# Residue swaps in a nanobody against a heavy-metal-associated domain

The binder covers two helical stretches and the neighbouring loops of a heavy-metal-associated domain-containing protein from Lactobacillales. This surface mixes small hydrophobic patches with polar and acidic side chains. The binder is a 120-residue nanobody, numbered sequentially rather than by an antibody scheme.

Target sequence: MKQVISIENMSCQNCAKHVTEQLKALPGVSQVEVSLEDNVAQVETNQEHSLQDYQAALEDTIYKAIAVN

Starting nanobody: EVQLAESGGGLVEPGGSLRLSCAASGRIFYISYMGWGRQAPGKQRELVATISSSGRALYVDSVKGRFTISRDNAKNTVYLQMNSLKPEDTAVYYCNALAYDEDDDPEDSWGQGTQVTVSS

A model of the two together, with the target as the first chain:
């Protein structure tokens, strides 16, 4: 299944790398694709995650998950 | 570079318990999450449990209520308490950590693995 997460503070080239690696912490995630233009991460997962799970995955960073669409 | 050393694997009967440990060492600026993955024969390695630096744990659905992840930040060590083990839990279990160096570059590191076999 695919979840799309709106993420604030992604403004640099390394932002996509940081967000990608942090979101791989979520069990069941197989693919993460980040769009800096759209301020989203697309997550392929076999286990649905809540906004709070995404916030926890990014808690050590400046990036903030604000919505799961 | 981060080095991860697992211990605690073995052979156990269904319904039994094992406790896995993993210590991180090497050049560490900071560690974000730590976790455990497993790879069963013929399958891809998958994360089973992760724990954030503040202690928030996430699990794959198949192990919820049976496995408990914990971590000791002072020792850079993560643990996996595995209870009510089933034959389908048979796999090589790998320690996992996401570490950042002083240049803020993330490195996703995995250990060498420890065999867990659940068999009657």

All structures and changes in binding are computational predictions, and none is confirmed by measurement. Each variant is compared with the parent sequence, the best design up to that point.

## 1. Pro106 to Met

Binder Pro106, in CDR3, rests against Lys17, His18 and Glu21 on a target helix. The swap to Met is predicted to be severely damaging. No reliable binding pose emerges, possibly because a flexible chain cannot replace a compact ring that both fits the helix and restrains the loop.

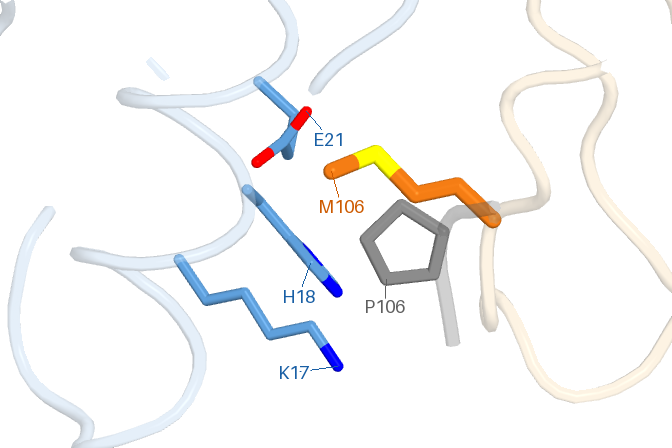
Pro106 to Met near target Lys17, His18 and Glu21, with the old side chain gray, the new one orange and target residues blue. Each close-up shows one of several predicted models, with close polar atoms joined by dashes; some don't hold up in repeat predictions, and the text doesn't count them.

## 2. Ser32 to Arg

In CDR1, binder Ser32 hydrogen-bonds to target Gln22 and Asp60 and lies against the latter. With Arg here, computed binding goes down sharply. The complex cannot be modelled with confidence. Arg could in principle pair with Asp60, but this spot may have room only for a small residue.

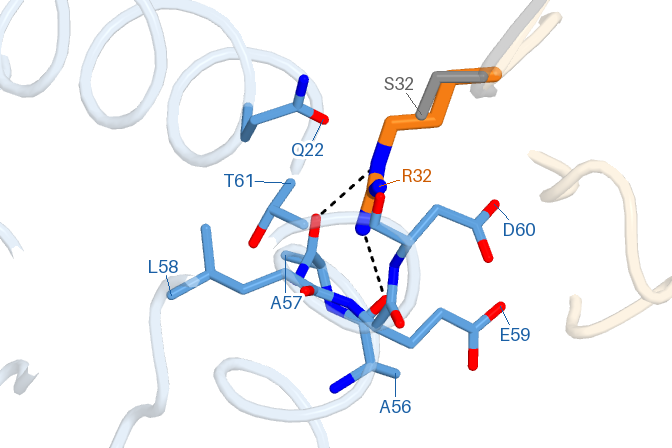
Ser32 to Arg, with target residues including Gln22, Glu59 and Asp60.

## 3. Pro106 to Gln

This swap puts a polar amide where the binder's proline meets target Lys17, His18 and Glu21. Predicted affinity decreases greatly, and the pose is uncertain. The similar results for Met and Gln suggest that proline's shape or rigidity matters more than the polarity of its replacement.

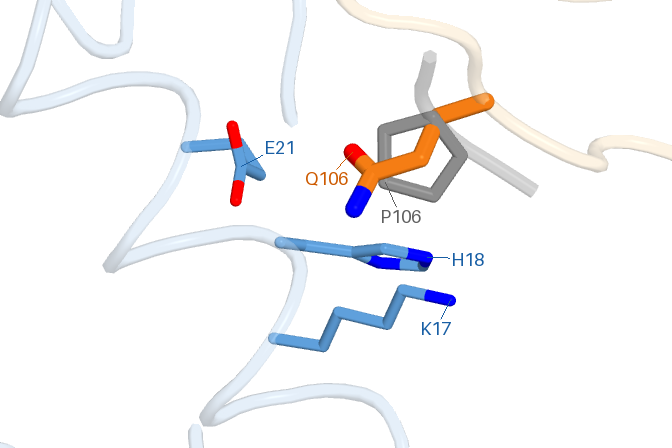
Pro106 to Gln, overlaid on the earlier design's pose, with target Lys17, His18 and Glu21.

## 4. Leu58 to Phe

Binder Leu58, in CDR2, contacts target Pro27 and Asp53. Phe is predicted to strengthen binding, and this variant becomes the parent sequence. The ring keeps both contacts and reaches target Leu26 and Ala56, probably covering this largely hydrophobic patch more fully. Binder Leu47 also gains contact with target Pro27, although two hydrogen bonds elsewhere in CDR2 are lost.

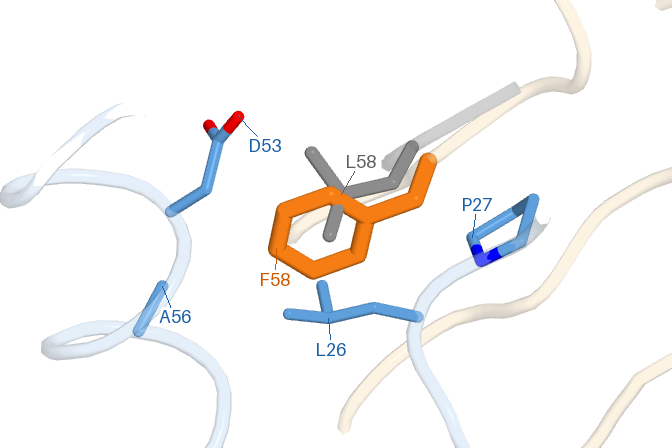
Leu58 to Phe beside target Leu26, Pro27, Asp53 and Ala56.

## 5. Leu98 to Phe

Leu98, in the binder's CDR3, sits against target Glu21 and Gln22. Here Phe is predicted to weaken binding substantially. No dependable pose is found, which suggests that this site fits leucine's shape too closely to accept a rigid ring.

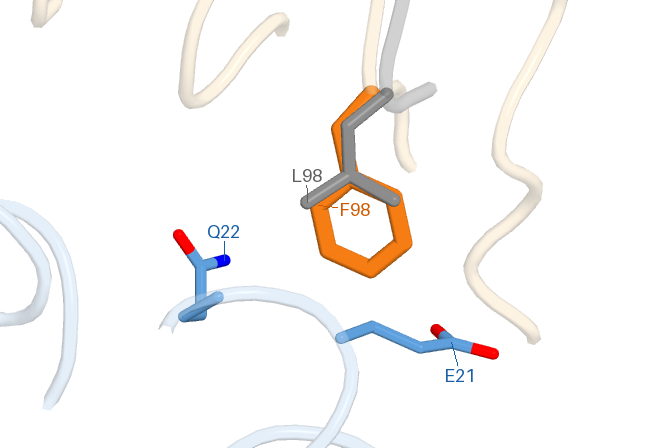
Leu98 to Phe beside target Glu21 and Gln22.

## 6. Tyr30 to Trp, Ser54 to Asp, Arg56 to Gly and Phe58 to Leu

Binder Tyr30 and Ser54 hydrogen-bond to target Asp60 and Glu59, respectively. Binder Arg56 touches target Ala56, and Phe58 covers the patch around target Pro27. With all four swapped, computed binding falls steeply and the pose is unresolved. Leu58 undoes an earlier gain and Asp54 may repel target Glu59, but the individual effects cannot be separated.

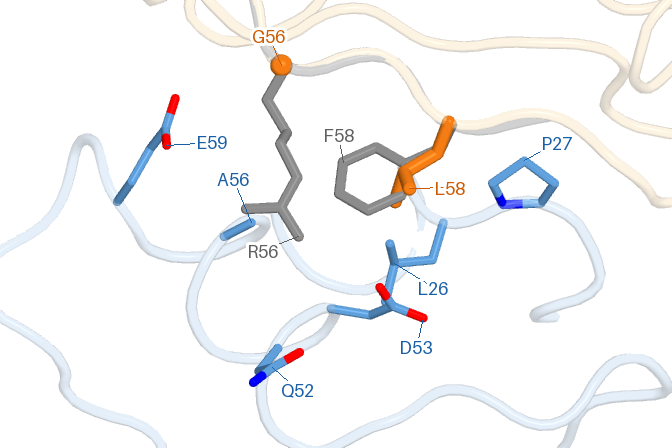
Phe58 to Leu and Arg56 to Gly, overlaid on the earlier design's pose, with target Leu26, Pro27, Asp53 and Ala56.

## 7. Ser52 to Thr

Binder Ser52, in CDR2, hydrogen-bonds to target Glu59. With Thr, predicted affinity increases greatly, and the swap is carried forward. Thr keeps the bond and also presses against Glu59, while binder Ser54 regains a backbone bond to that residue and binder Tyr33 gains one to the backbone of target Glu21. The added methyl group probably fills space and steadies the loop without sacrificing the hydroxyl.

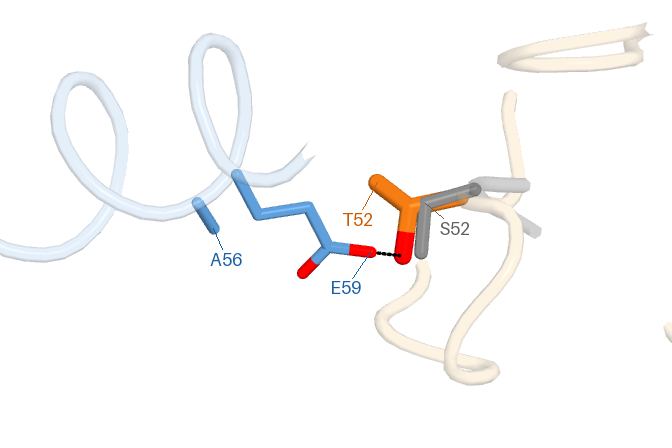
Ser52 to Thr beside target Ala56 and Glu59.

## 8. Tyr33 to Lys, Tyr59 to Trp, Pro106 to Asn and Asp108 to Tyr

Binder Tyr33 contacts target Gln22, Ala25 and the Glu21 backbone, and Tyr59 bonds through its own backbone to target Gln47. Binder Pro106 lies on the helix, and Asp108 sits near the like-charged target Glu21. The combination is predicted to be damaging.

Lys33 forms a salt bridge with target Asp60, Trp59 keeps the backbone bond, and Tyr108 contacts target Glu21 and Ala25. Asn106, however, only grazes the helix. Losing the proline may outweigh the new contacts, though this variant does not isolate it.

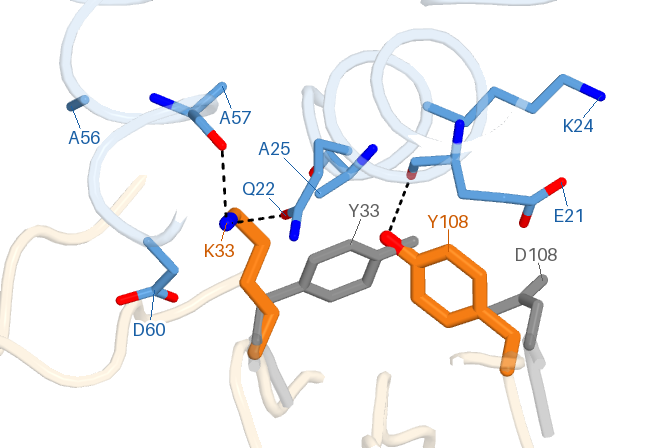
Tyr33 to Lys and Asp108 to Tyr, with target residues including Glu21, Gln22, Ala25 and Asp60.

## 9. Tyr33 to Arg

Binder Tyr33 lies across target Gln22 and Ala25 and bonds to the Glu21 backbone. Arg is predicted to weaken binding greatly. It keeps the bond and the Ala25 contact but no longer covers Gln22, and binder Leu47 loses target Pro27. The aromatic face may suit this helix better, although these modest changes do not fully explain so large a drop.

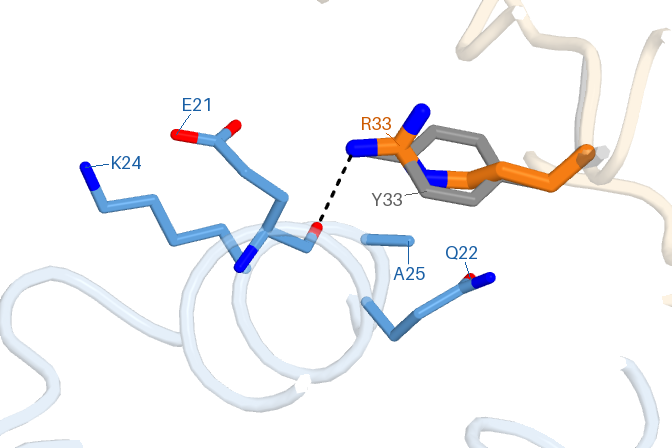
Tyr33 to Arg beside target Glu21, Gln22, Lys24 and Ala25.

## 10. Tyr100 to Leu

In CDR3, binder Tyr100 touches target His18 and hydrogen-bonds to target Gln22. Leu is predicted to be tolerated, with little change, and the parent sequence is retained. Leu keeps only the His18 contact, while binder Ser53 gains bonds to target Glu59. The bond from position 100 to Gln22 therefore appears dispensable or readily offset.

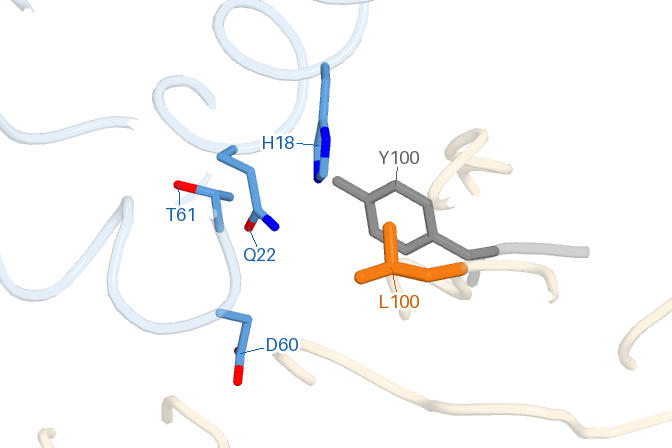
Tyr100 to Leu, with target residues including His18 and Gln22.

## 11. Ser32 to Thr, Thr50 to Lys, Phe58 to Tyr and Pro106 to Ser

Binder Ser32 bonds to target Gln22 and Asp60, and Thr50 touches target Ala25 and bonds to its backbone. Binder Phe58 and Pro106 cover the Pro27 patch and the His18 helix of the target. Predicted affinity decreases sharply, and no credible pose remains. Removing the proline could suffice, but crowding at positions 32 and 50 or a hydroxyl on the hydrophobic patch may contribute.

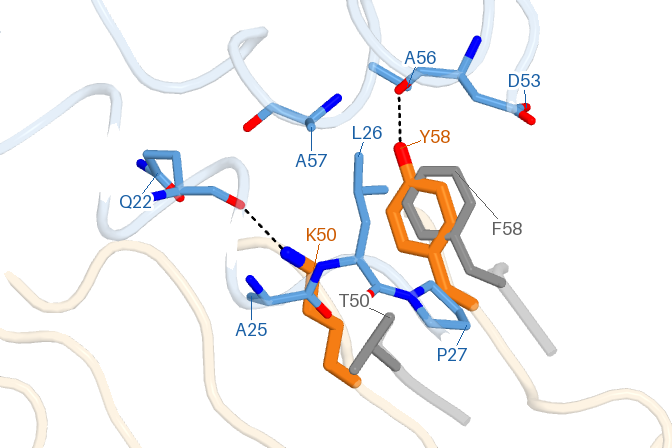
Phe58 to Tyr and Thr50 to Lys, with target residues including Ala25, Leu26, Pro27 and Asp53.

## 12. Ser54 to Gly, Tyr59 to Ile, Leu98 to Asn and Tyr100 to Trp

Binder Ser54 and Tyr59 bond to target Glu59 and Gln47, respectively, while binder Leu98 and Tyr100 together contact target His18, Glu21 and Gln22. The four swaps are predicted to be highly damaging.

Gly54 bonds through its backbone to target Asp60 instead, and Ile59 makes no lasting contact. Asn98 trades packing for a bond to target Glu21, and Trp100 retains only His18. Binder Tyr30 and Ser32 both lose target Asp60, suggesting a disturbance across the interface.

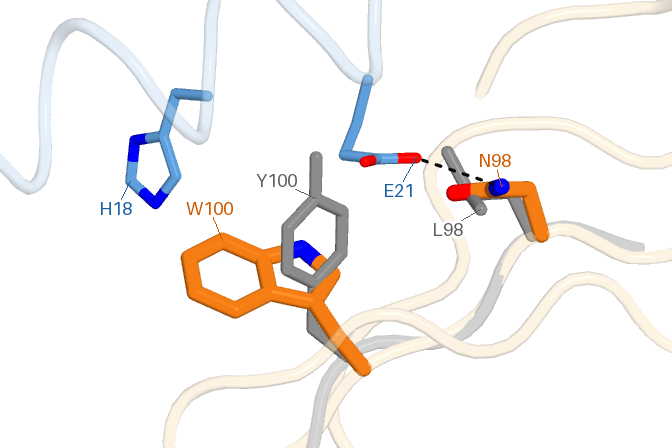
Tyr100 to Trp and Leu98 to Asn near target His18 and Glu21, with the old binder overlaid on the new pose.

## 13. Ser54 to Gly, Tyr59 to Trp, Leu98 to Ile and Tyr100 to Thr

The same four binder positions change, again from residues that engage target Glu59, Gln47 and the His18 helix. Computed binding goes down by a wide margin. Trp59 preserves the backbone bond to target Gln47, but Gly54 and Ile98 only brush the target, and Thr100 disengages. Looser contact from both CDR2 and CDR3 is the likely cause, with no single swap identifiable.

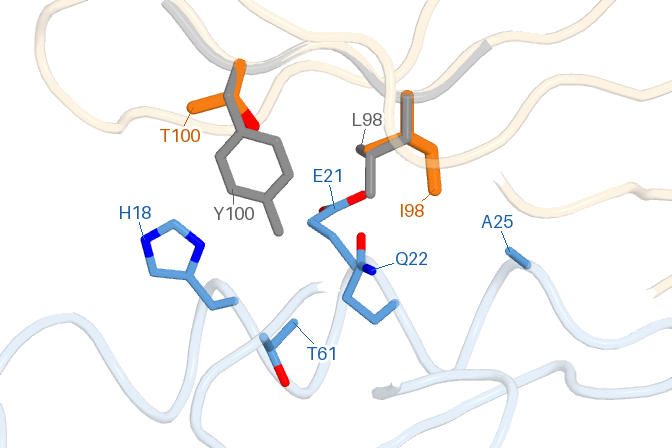
Leu98 to Ile and Tyr100 to Thr, with target residues including His18, Glu21 and Gln22.

## 14. Ser54 to Arg, Arg56 to Thr, Glu107 to Ser and Asp108 to Ser

Binder Ser54 bonds to target Glu59, and Arg56 touches target Ala56. Binder Glu107 has no stable contact, and Asp108 lies near target Glu21. This set is predicted to be advantageous and becomes the parent sequence.

Arg54 forms a salt bridge with target Asp60, lies along Glu59 and bonds to its backbone. Thr56 keeps the Ala56 contact and adds a bond to Glu59. The serines make little or no contact but remove two negative charges. A better match to the acidic target plausibly outweighs a few lost CDR1 contacts, though the credit belongs to the set.

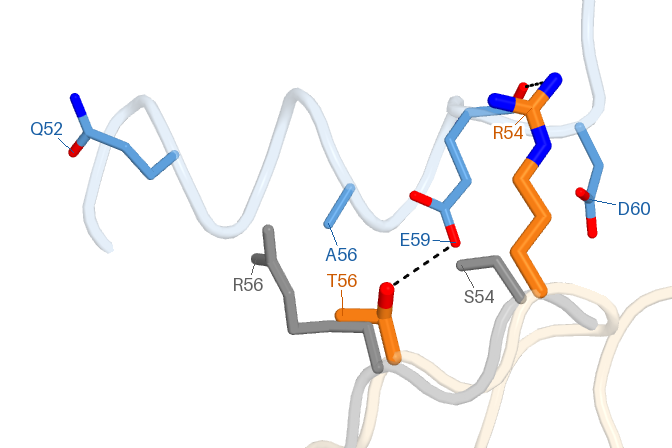
Arg56 to Thr and Ser54 to Arg, with target residues including Ala56, Glu59 and Asp60.

## 15. Asp104 to Arg

Binder Asp104, in CDR3, hydrogen-bonds through its backbone to target His18. With Arg, predicted affinity is essentially unchanged, and the swap is not kept. The bond persists, which probably explains why reversing the side-chain charge matters so little.

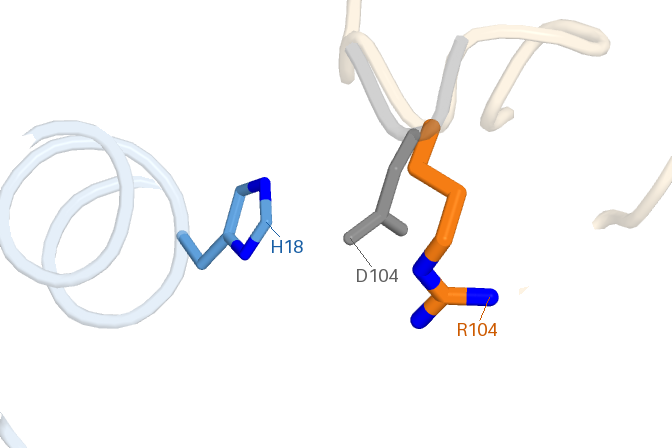
Asp104 to Arg beside target His18.

## 16. Tyr30 to Asn, Tyr33 to Lys, Arg54 to Glu and Pro106 to Tyr

Binder Tyr30 and Arg54 both engage target Asp60, Tyr33 covers target Gln22, Ala25 and Ala57, and Pro106 meets the His18 helix. Together, the swaps are predicted to weaken binding severely.

Lys33 pairs with target Asp60, but Asn30 loses contact and Glu54 places a negative charge beside target Glu59. Tyr106 contacts the helix, yet binder Tyr100 and Asp104 lose their hydrogen bonds to it. Repulsion and a disturbed CDR3 may both contribute.

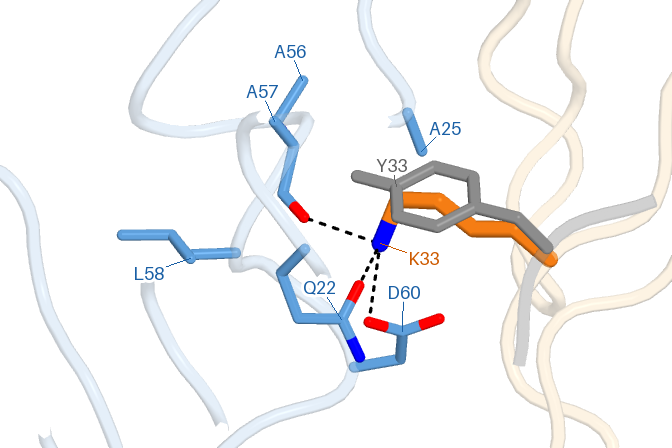
Tyr33 to Lys, with target residues including Gln22, Ala25, Ala57 and Asp60.

## The final design and the target's preferences

Variant 14 is the best design overall, with a confidently modelled interface and far stronger predicted binding than the start. It carries Leu58 to Phe, Ser52 to Thr, Ser54 to Arg, Arg56 to Thr, Glu107 to Ser and Asp108 to Ser.

Final nanobody: EVQLAESGGGLVEPGGSLRLSCAASGRIFYISYMGWGRQAPGKQRELVATITSRGTAFYVDSVKGRFTISRDNAKNTVYLQMNSLKPEDTAVYYCNALAYDEDDDPSSSWGQGTQVTVSS

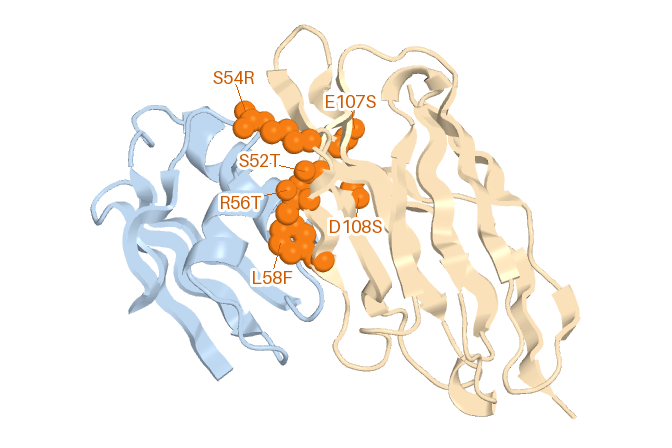
The final complex, with the target pale blue, the binder pale orange and side chains that differ from the start as orange spheres.

The predictions favor binder Phe58 on the hydrophobic patch around target Leu26 and Pro27, and a hydroxyl with a methyl group, Thr52, against target Glu59. They also favor Arg54 and Thr56 at the target's Glu59 and Asp60, with neutral residues at binder positions 107 and 108, though only as a group.

Along the target helix from Lys17 to Ala25, the preferred binder residues are small Ser32, aromatic Tyr33, aliphatic Leu98 and rigid Pro106. Binder positions 100 and 104 allow some latitude, at least for Leu and Arg respectively. The predictions argue against replacing Pro106, adding bulk at 32 or 98, and probably placing an acid at 54. Positive charge alone is not enough for this acidic surface, since Arg at binder position 32 or 33 sharply lowers computed binding.